Scientist: A lone tryptophan sits beside an arginine-rich helix on our target, the ribonuclease P protein component from Alphaproteobacteria.

The target sequence is: MTDPMKIDRLTRRPQFLAAAKGVSQARGAVVVQQLDRQDGQTAIRLGFTATRKVGGAVVRNRCKRRLREAARLLTPLHGRPGCDYVFIARMGTADRDWDRLLDDVKSALTRLATPRAAPDMGDAAKSPARAFDDSRPSGQDR

The starting minibinder, 76 residues long, is: QYSPKQFLDLFKEFLIDEAKDLGLDYKGIYKAKSVKDLKPFIKKLEKALKGDPDDLKSFEQKVRSYYRKVKEAENQ

A model of the two together, with the target as the first chain:
Amino acid sequence: MTDPMKIDRLTRRPQFLAAAKGVSQARGAVVVQQLDRQDGQTAIRLGFTATRKVGGAVVRNRCKRRLREAARLLTPLHGRPGCDYVFIARMGTADRDWDRLLDDVKSALTRLATPRAAPDMGDAAKSPARAFDDSRPSGQDR
Amino acid sequence: QYSPKQFLDLFKEFLIDEAKDLGLDYKGIYKAKSVKDLKPFIKKLEKALKGDPDDLKSFEQKVRSYYRKVKEAENQ
């Protein structure tokens, strides 16, 4: 049994741009991009984005907080070591029922872990939301 | 699968982050040994969130979800 999974954050635009070229899954109120880094490191790294299409600054920060909390709970169970994940807000992210949002994130992560499925080439994967997002502490805009 | 203690720790981390965001005292949350110990902190957070109904609703949904997850893990 290996050590507990290490989970870091994506903080730089090139990391988000690289993840946007990976595979993605859209589920309910989230789009999740996955990039297998193939760099010999086991850490998972997480990024969170919300464009102005989902709302103003208050709404966008609420979306990122909700997605960060969901990912914190679910990524240790369903994330793949060595991968970068970007969680992208959709129009419904801010007000989706919490348990349903958890199900959306779980479904996306589980689908991304399935090697037989063809990659999801949804709009987020082809036209990524603003991947550069220096969203530091989750409660900054609270 | 998370154990009951792991879910309790995740619940505590969630509440600590919320308290920090609101500028409330959070250090007593570290000392909680059960979901019952968290109740006073949850009530204080709900009071502080009353000015933003959407954030309050979101917070209460998360609290309810954590309660259920801890109880379900205890019954495993």

How are its variants judged?

Colleague: Every structure and effect on binding is computed by a predictive model, not measured. Each step makes one replacement in the best binder so far, the reference, and is compared with it.

Scientist: The binder's loop residue Asp52 forms a salt bridge with target Arg62. Characterise the effect of D52E.

Colleague: Strongly unfavourable, as predicted. No reliable bound arrangement emerges, so there are no new contacts to read. Glutamate keeps the charge but adds a carbon, which suggests that reach matters here.

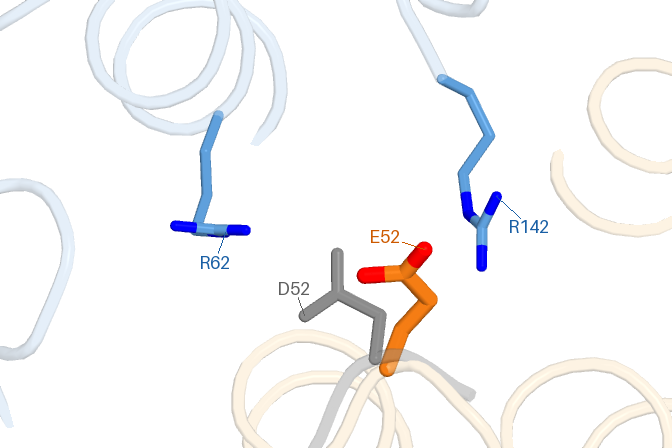
D52E is overlaid on the reference pose, with the old side chain gray, the new one orange, and target Arg62 and Arg142 blue. Each close-up shows one of several predicted models, with close polar atoms joined by dashes; a bond that most other predictions lack is treated as absent in the text.

Scientist: Asp54, in the binder's fourth helix, only grazes target Arg62. D54K: keep or toss?

Colleague: Keep; predicted binding improves greatly, and this becomes the reference. Lys54 forms a salt bridge with target Asp95, although binder Asp21 loses its bridge to target Arg65. Removing a negative charge near Asp95 may be much of the benefit.

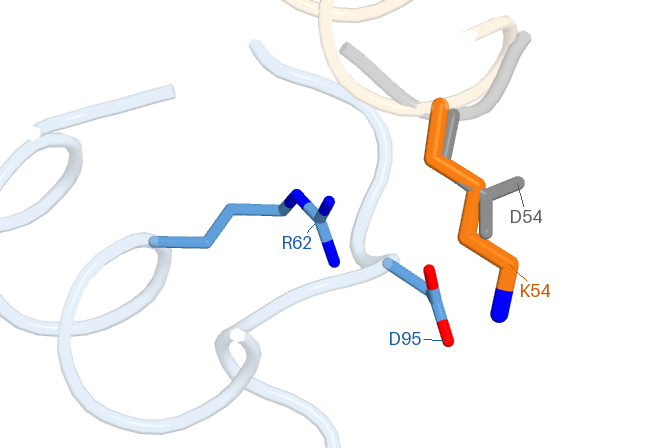
D54K is shown with target Arg62 and Asp95.

Scientist: In the same helix, Tyr66 hydrogen-bonds to target Glu69 and Arg72 and rests against Glu69 and Leu73. Does Y66H favour binding or disfavour it?

Colleague: Disfavours it, in the prediction. His66 retains the Glu69 hydrogen bond and Leu73 contact but loses the bond to Arg72. The smaller ring probably spans this patch less well.

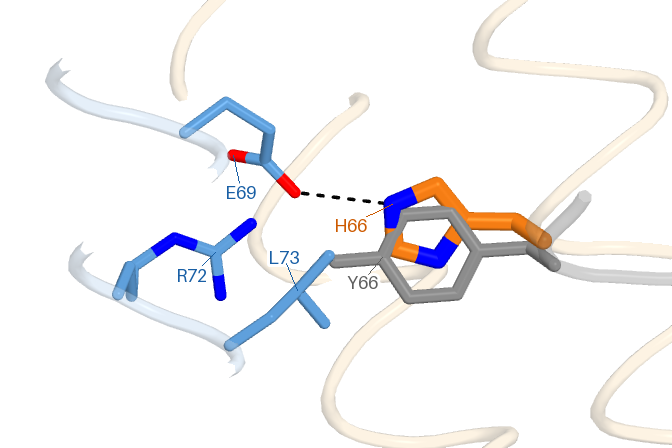
Y66H is shown with target Glu69, Arg72 and Leu73.

Scientist: Binder Lys62, a turn earlier, lies against target Trp98. Would K62Y bind more weakly or more strongly?

Colleague: Far more weakly, by prediction. Tyr62 touches target Arg66 and Glu69 as well as Trp98, while binder Tyr2, Leu10 and Ser58 lose hydrogen bonds. The bulky ring may push the interface out of register.

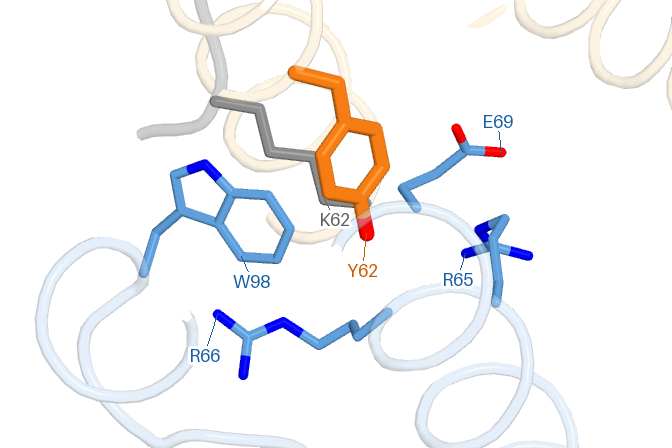
K62Y is shown with target Arg65, Arg66, Glu69 and Trp98.

Scientist: Further along, the binder's Arg68 makes a salt bridge with target Asp99. Does R68D retain less affinity than the reference?

Colleague: Yes, it is expected to retain much less. Asp68 has no lasting target contact. Reversing the charge removes an attraction and probably introduces repulsion from Asp99.

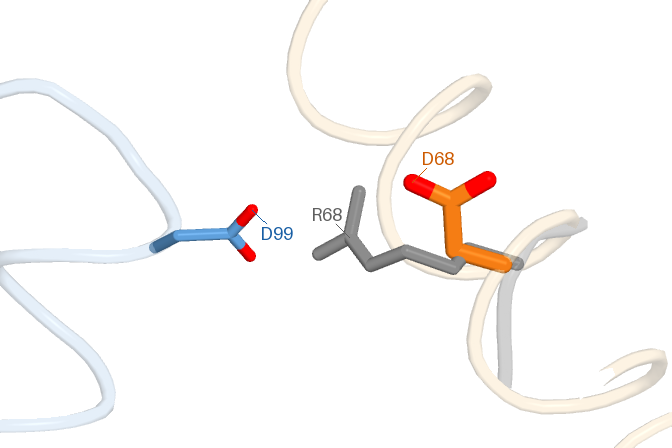
R68D is shown with target Asp99.

Scientist: Back to binder Asp52 and its bridge to target Arg62. What's the outcome of D52N?

Colleague: A large reduction in predicted binding. Asn52 finds no stable partner. Asparagine is similar in size but neutral, so together with D52E this suggests the loop needs both the charge and the short side chain.

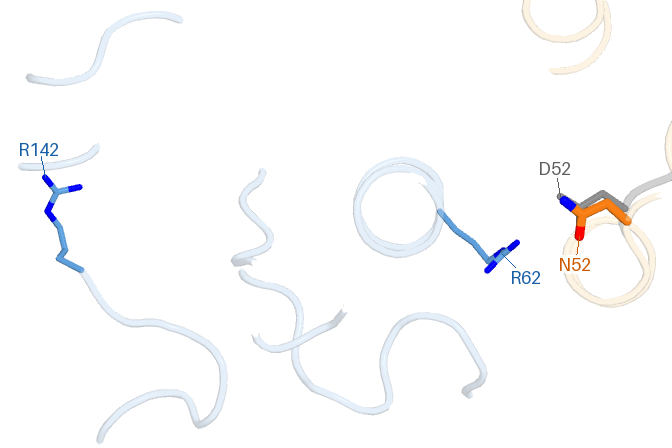
D52N is shown with target Arg62 and Arg142.

Scientist: Leu49, in the binder's third helix, makes no persistent target contact. How would you characterise L49K?

Colleague: Unfavourable: modelled binding suffers badly. Lys49 has no regular partner either, yet binder Tyr2 loses its hydrogen bond to target Leu73, and binder Phe7 gains contact with target Pro76 and Leu77. Local contacts don't explain the loss; perhaps leucine supports the binder's own fold.

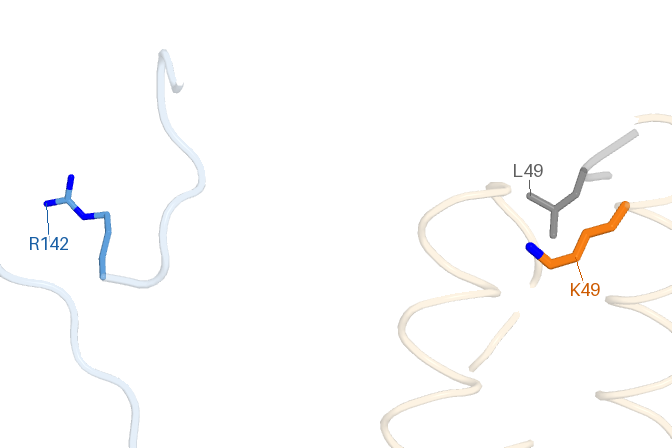
L49K is shown with target Arg142.

Scientist: This step returns to binder Lys62, against target Trp98. Keep or toss K62L?

Colleague: Toss; computed binding worsens. Leu62 touches target Arg65, Glu69 and Trp98. Binder Asp17 gains a bridge to target Arg72, but binder Leu10, Ser58 and Gln61 lose hydrogen bonds. Leucine's forked end may fit awkwardly and displace its neighbours.

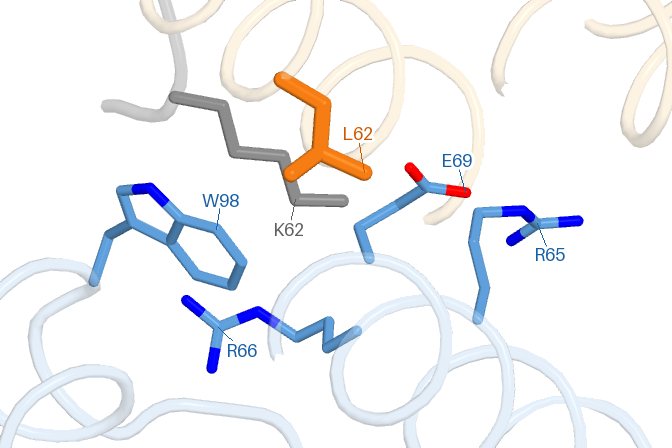
K62L is shown with target Arg65, Arg66, Glu69 and Trp98.

Scientist: Asp21, in the binder's first helix, now just brushes target Arg65, Asp141 and Arg142. Does D21K favour binding or disfavour it?

Colleague: It is predicted to disfavour it heavily, and the binder cannot be placed with confidence. A positive charge is plausibly repelled by the nearby arginines, even where direct contact is light.

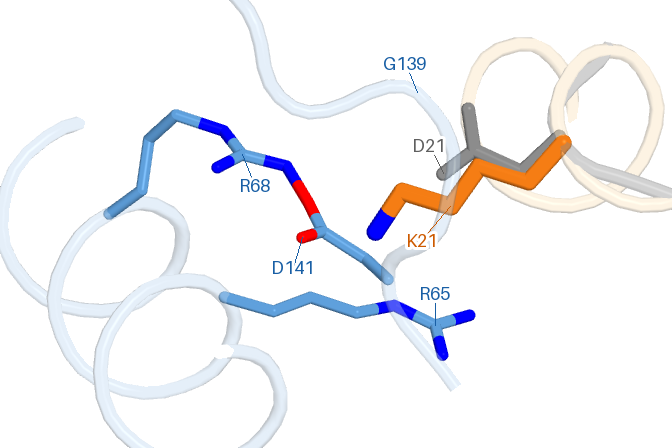
D21K is overlaid on the reference pose with target Arg65, Arg68, Gly139 and Asp141.

Scientist: Binder Lys62 still leans on target Trp98. Would K62I bind more weakly or more strongly?

Colleague: More strongly, the prediction says, and it becomes the reference. Ile62 stays against Trp98. Binder Asp17 gains a salt bridge to target Arg68, though binder Leu10, Ser65 and Tyr66 lose hydrogen bonds. Isoleucine branches nearer the backbone than leucine, which may let it cover the tryptophan without crowding target Glu69.

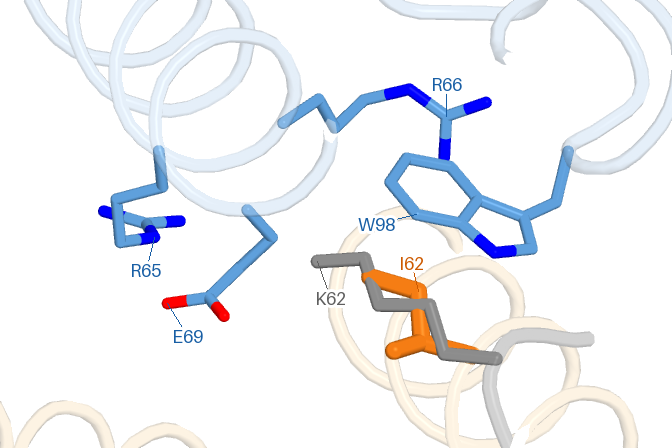
K62I is shown with target Arg65, Arg66, Glu69 and Trp98.

Scientist: Glu18, in the binder's first helix, has only glancing contact with target Arg65 and Arg68. Does E18S retain less affinity than the reference?

Colleague: Yes, far less as computed, with no dependable pose. Those faint contacts hardly explain it, but glutamate may help offset the arginines' charge without a fixed salt bridge.

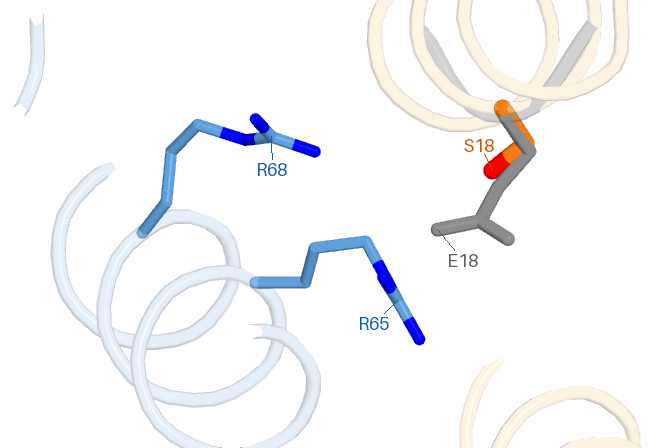
E18S is overlaid on the reference pose with target Arg65 and Arg68.

Scientist: Binder Lys54 pairs with target Asp95. What does K54H do to binding?

Colleague: No meaningful shift is predicted, so lysine stays. His54 gives up the salt bridge and lies against target Arg62. That supports the idea that avoiding aspartate here matters more than the bridge itself.

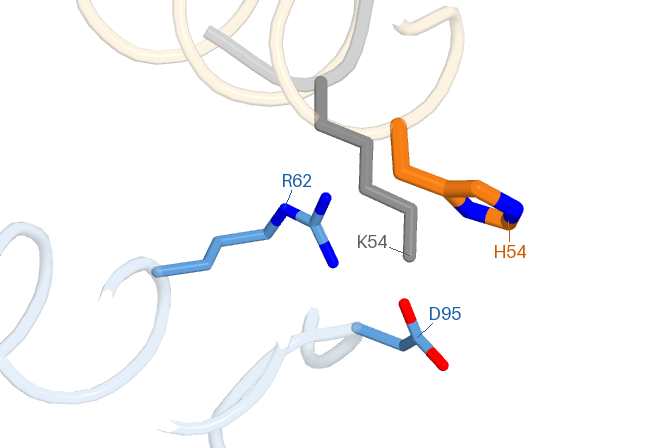
K54H is shown with target Arg62 and Asp95.

Scientist: Phe7, early in the binder's first helix, sits against target Leu73. Characterise the replacement F7Y.

Colleague: Neutral: predicted binding is about the same, and phenylalanine stays. Tyr7 also meets Leu73, so the ring presumably supplies the contact and the hydroxyl adds little.

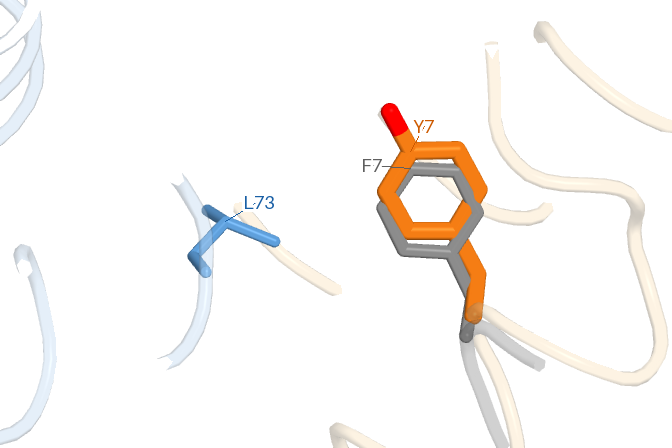
F7Y is shown with target Leu73.

Scientist: Ser65, in the binder's fourth helix, now skims target Trp98, Asp99 and Leu102. S65E: keep or toss?

Colleague: Toss; modelled binding worsens sharply. Glu65 reaches target Leu73 and Leu102 but brings its charge close to Asp99, and binder Tyr2 and Gln61 lose their bonds to the target backbone. An acid is probably ill suited between leucines and another acid.

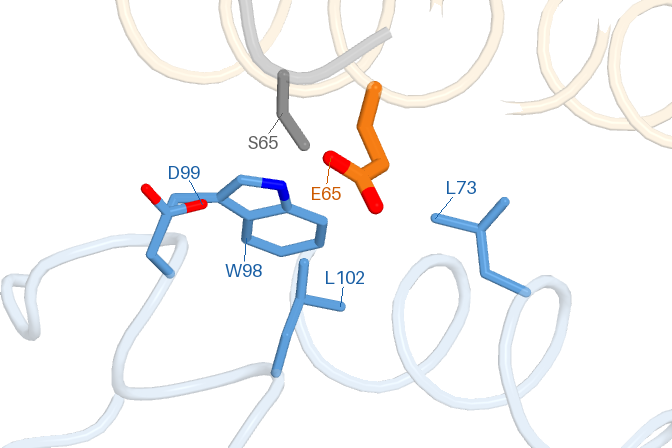
S65E is shown with target Leu73, Trp98, Asp99 and Leu102.

Scientist: In that same binder helix, Asp55 bridges to target Arg62 and Arg65. Does D55L favour binding or disfavour it?

Colleague: Disfavours it greatly, according to the prediction. Leu55 scarcely reaches Arg62. Binder Glu18 and Asp21 pick up bridges to Arg65, but apparently cannot substitute for an acid placed between both arginines.

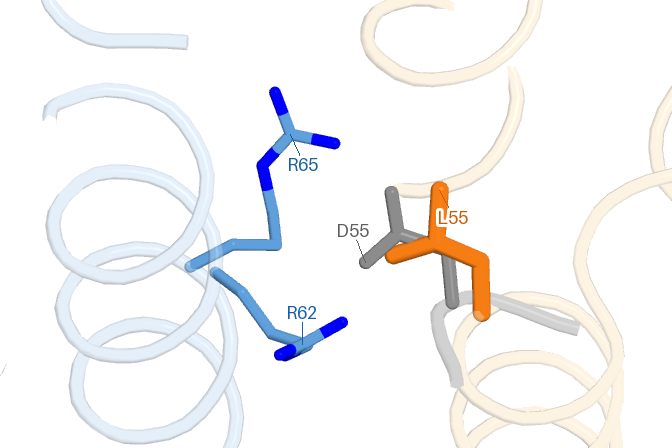
D55L is shown with target Arg62 and Arg65.

Scientist: Binder Ile62 rests on target Trp98. Would I62R bind more weakly or more strongly?

Colleague: Much more weakly, as modelled. The new arginine keeps the Trp98 contact and forms a salt bridge with target Glu69, but also approaches target Arg66. Repulsion and bulk probably outweigh the added bridge.

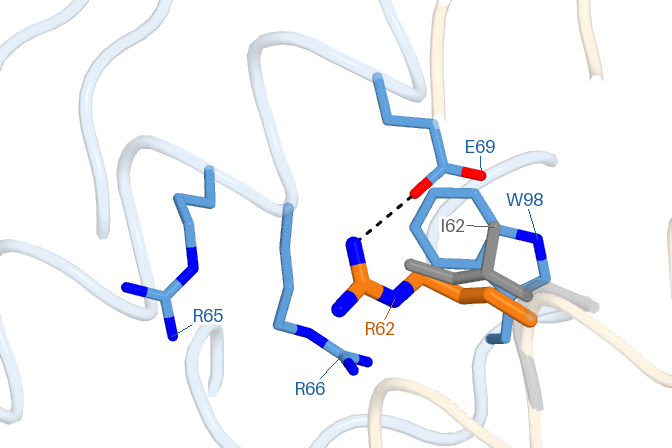
I62R is shown with target Arg65, Arg66, Glu69 and Trp98.

Scientist: Which design ranks highest overall?

Colleague: The one carrying D54K and K62I. It is predicted to bind far better than the start, with a confidently modelled interface.

Its sequence is: QYSPKQFLDLFKEFLIDEAKDLGLDYKGIYKAKSVKDLKPFIKKLEKALKGDPKDLKSFEQIVRSYYRKVKEAENQ

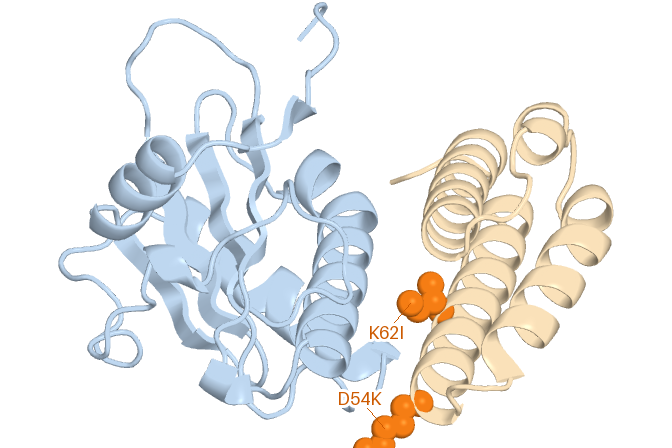
The whole final complex shows the target in pale blue and the binder in pale orange, with the D54K and K62I side chains as orange spheres.

Scientist: So what does this target want from a binder?

Colleague: The predictions favour acids facing its arginine-rich helix. Binder Asp52 and Asp55 engage target Arg62, with Asp55 also reaching Arg65, and position 52 prefers aspartate even to its closest relatives. Binder Glu13, Asp17 and Asp21 meet target Arg68 or Arg72, and binder Glu18 is worth keeping despite its light contact.

Near target Asp95 and Asp99, the preference reverses: lysine or histidine at binder position 54, arginine at 68, and small serine rather than glutamate at 65. Against target Trp98, the predictions favour compact isoleucine at binder position 62, where leucine, tyrosine and arginine all extend to target Glu69 and fare worse. Binder Tyr2, Phe7 and Tyr66 gather around target Leu73, with tyrosine equally acceptable at 7 and preferred to histidine at 66.

The changes to avoid, as predicted, are removing acids that face arginines, putting acids beside the target's aspartates, and swapping binder Leu49 for lysine just because it makes no lasting contact with the target.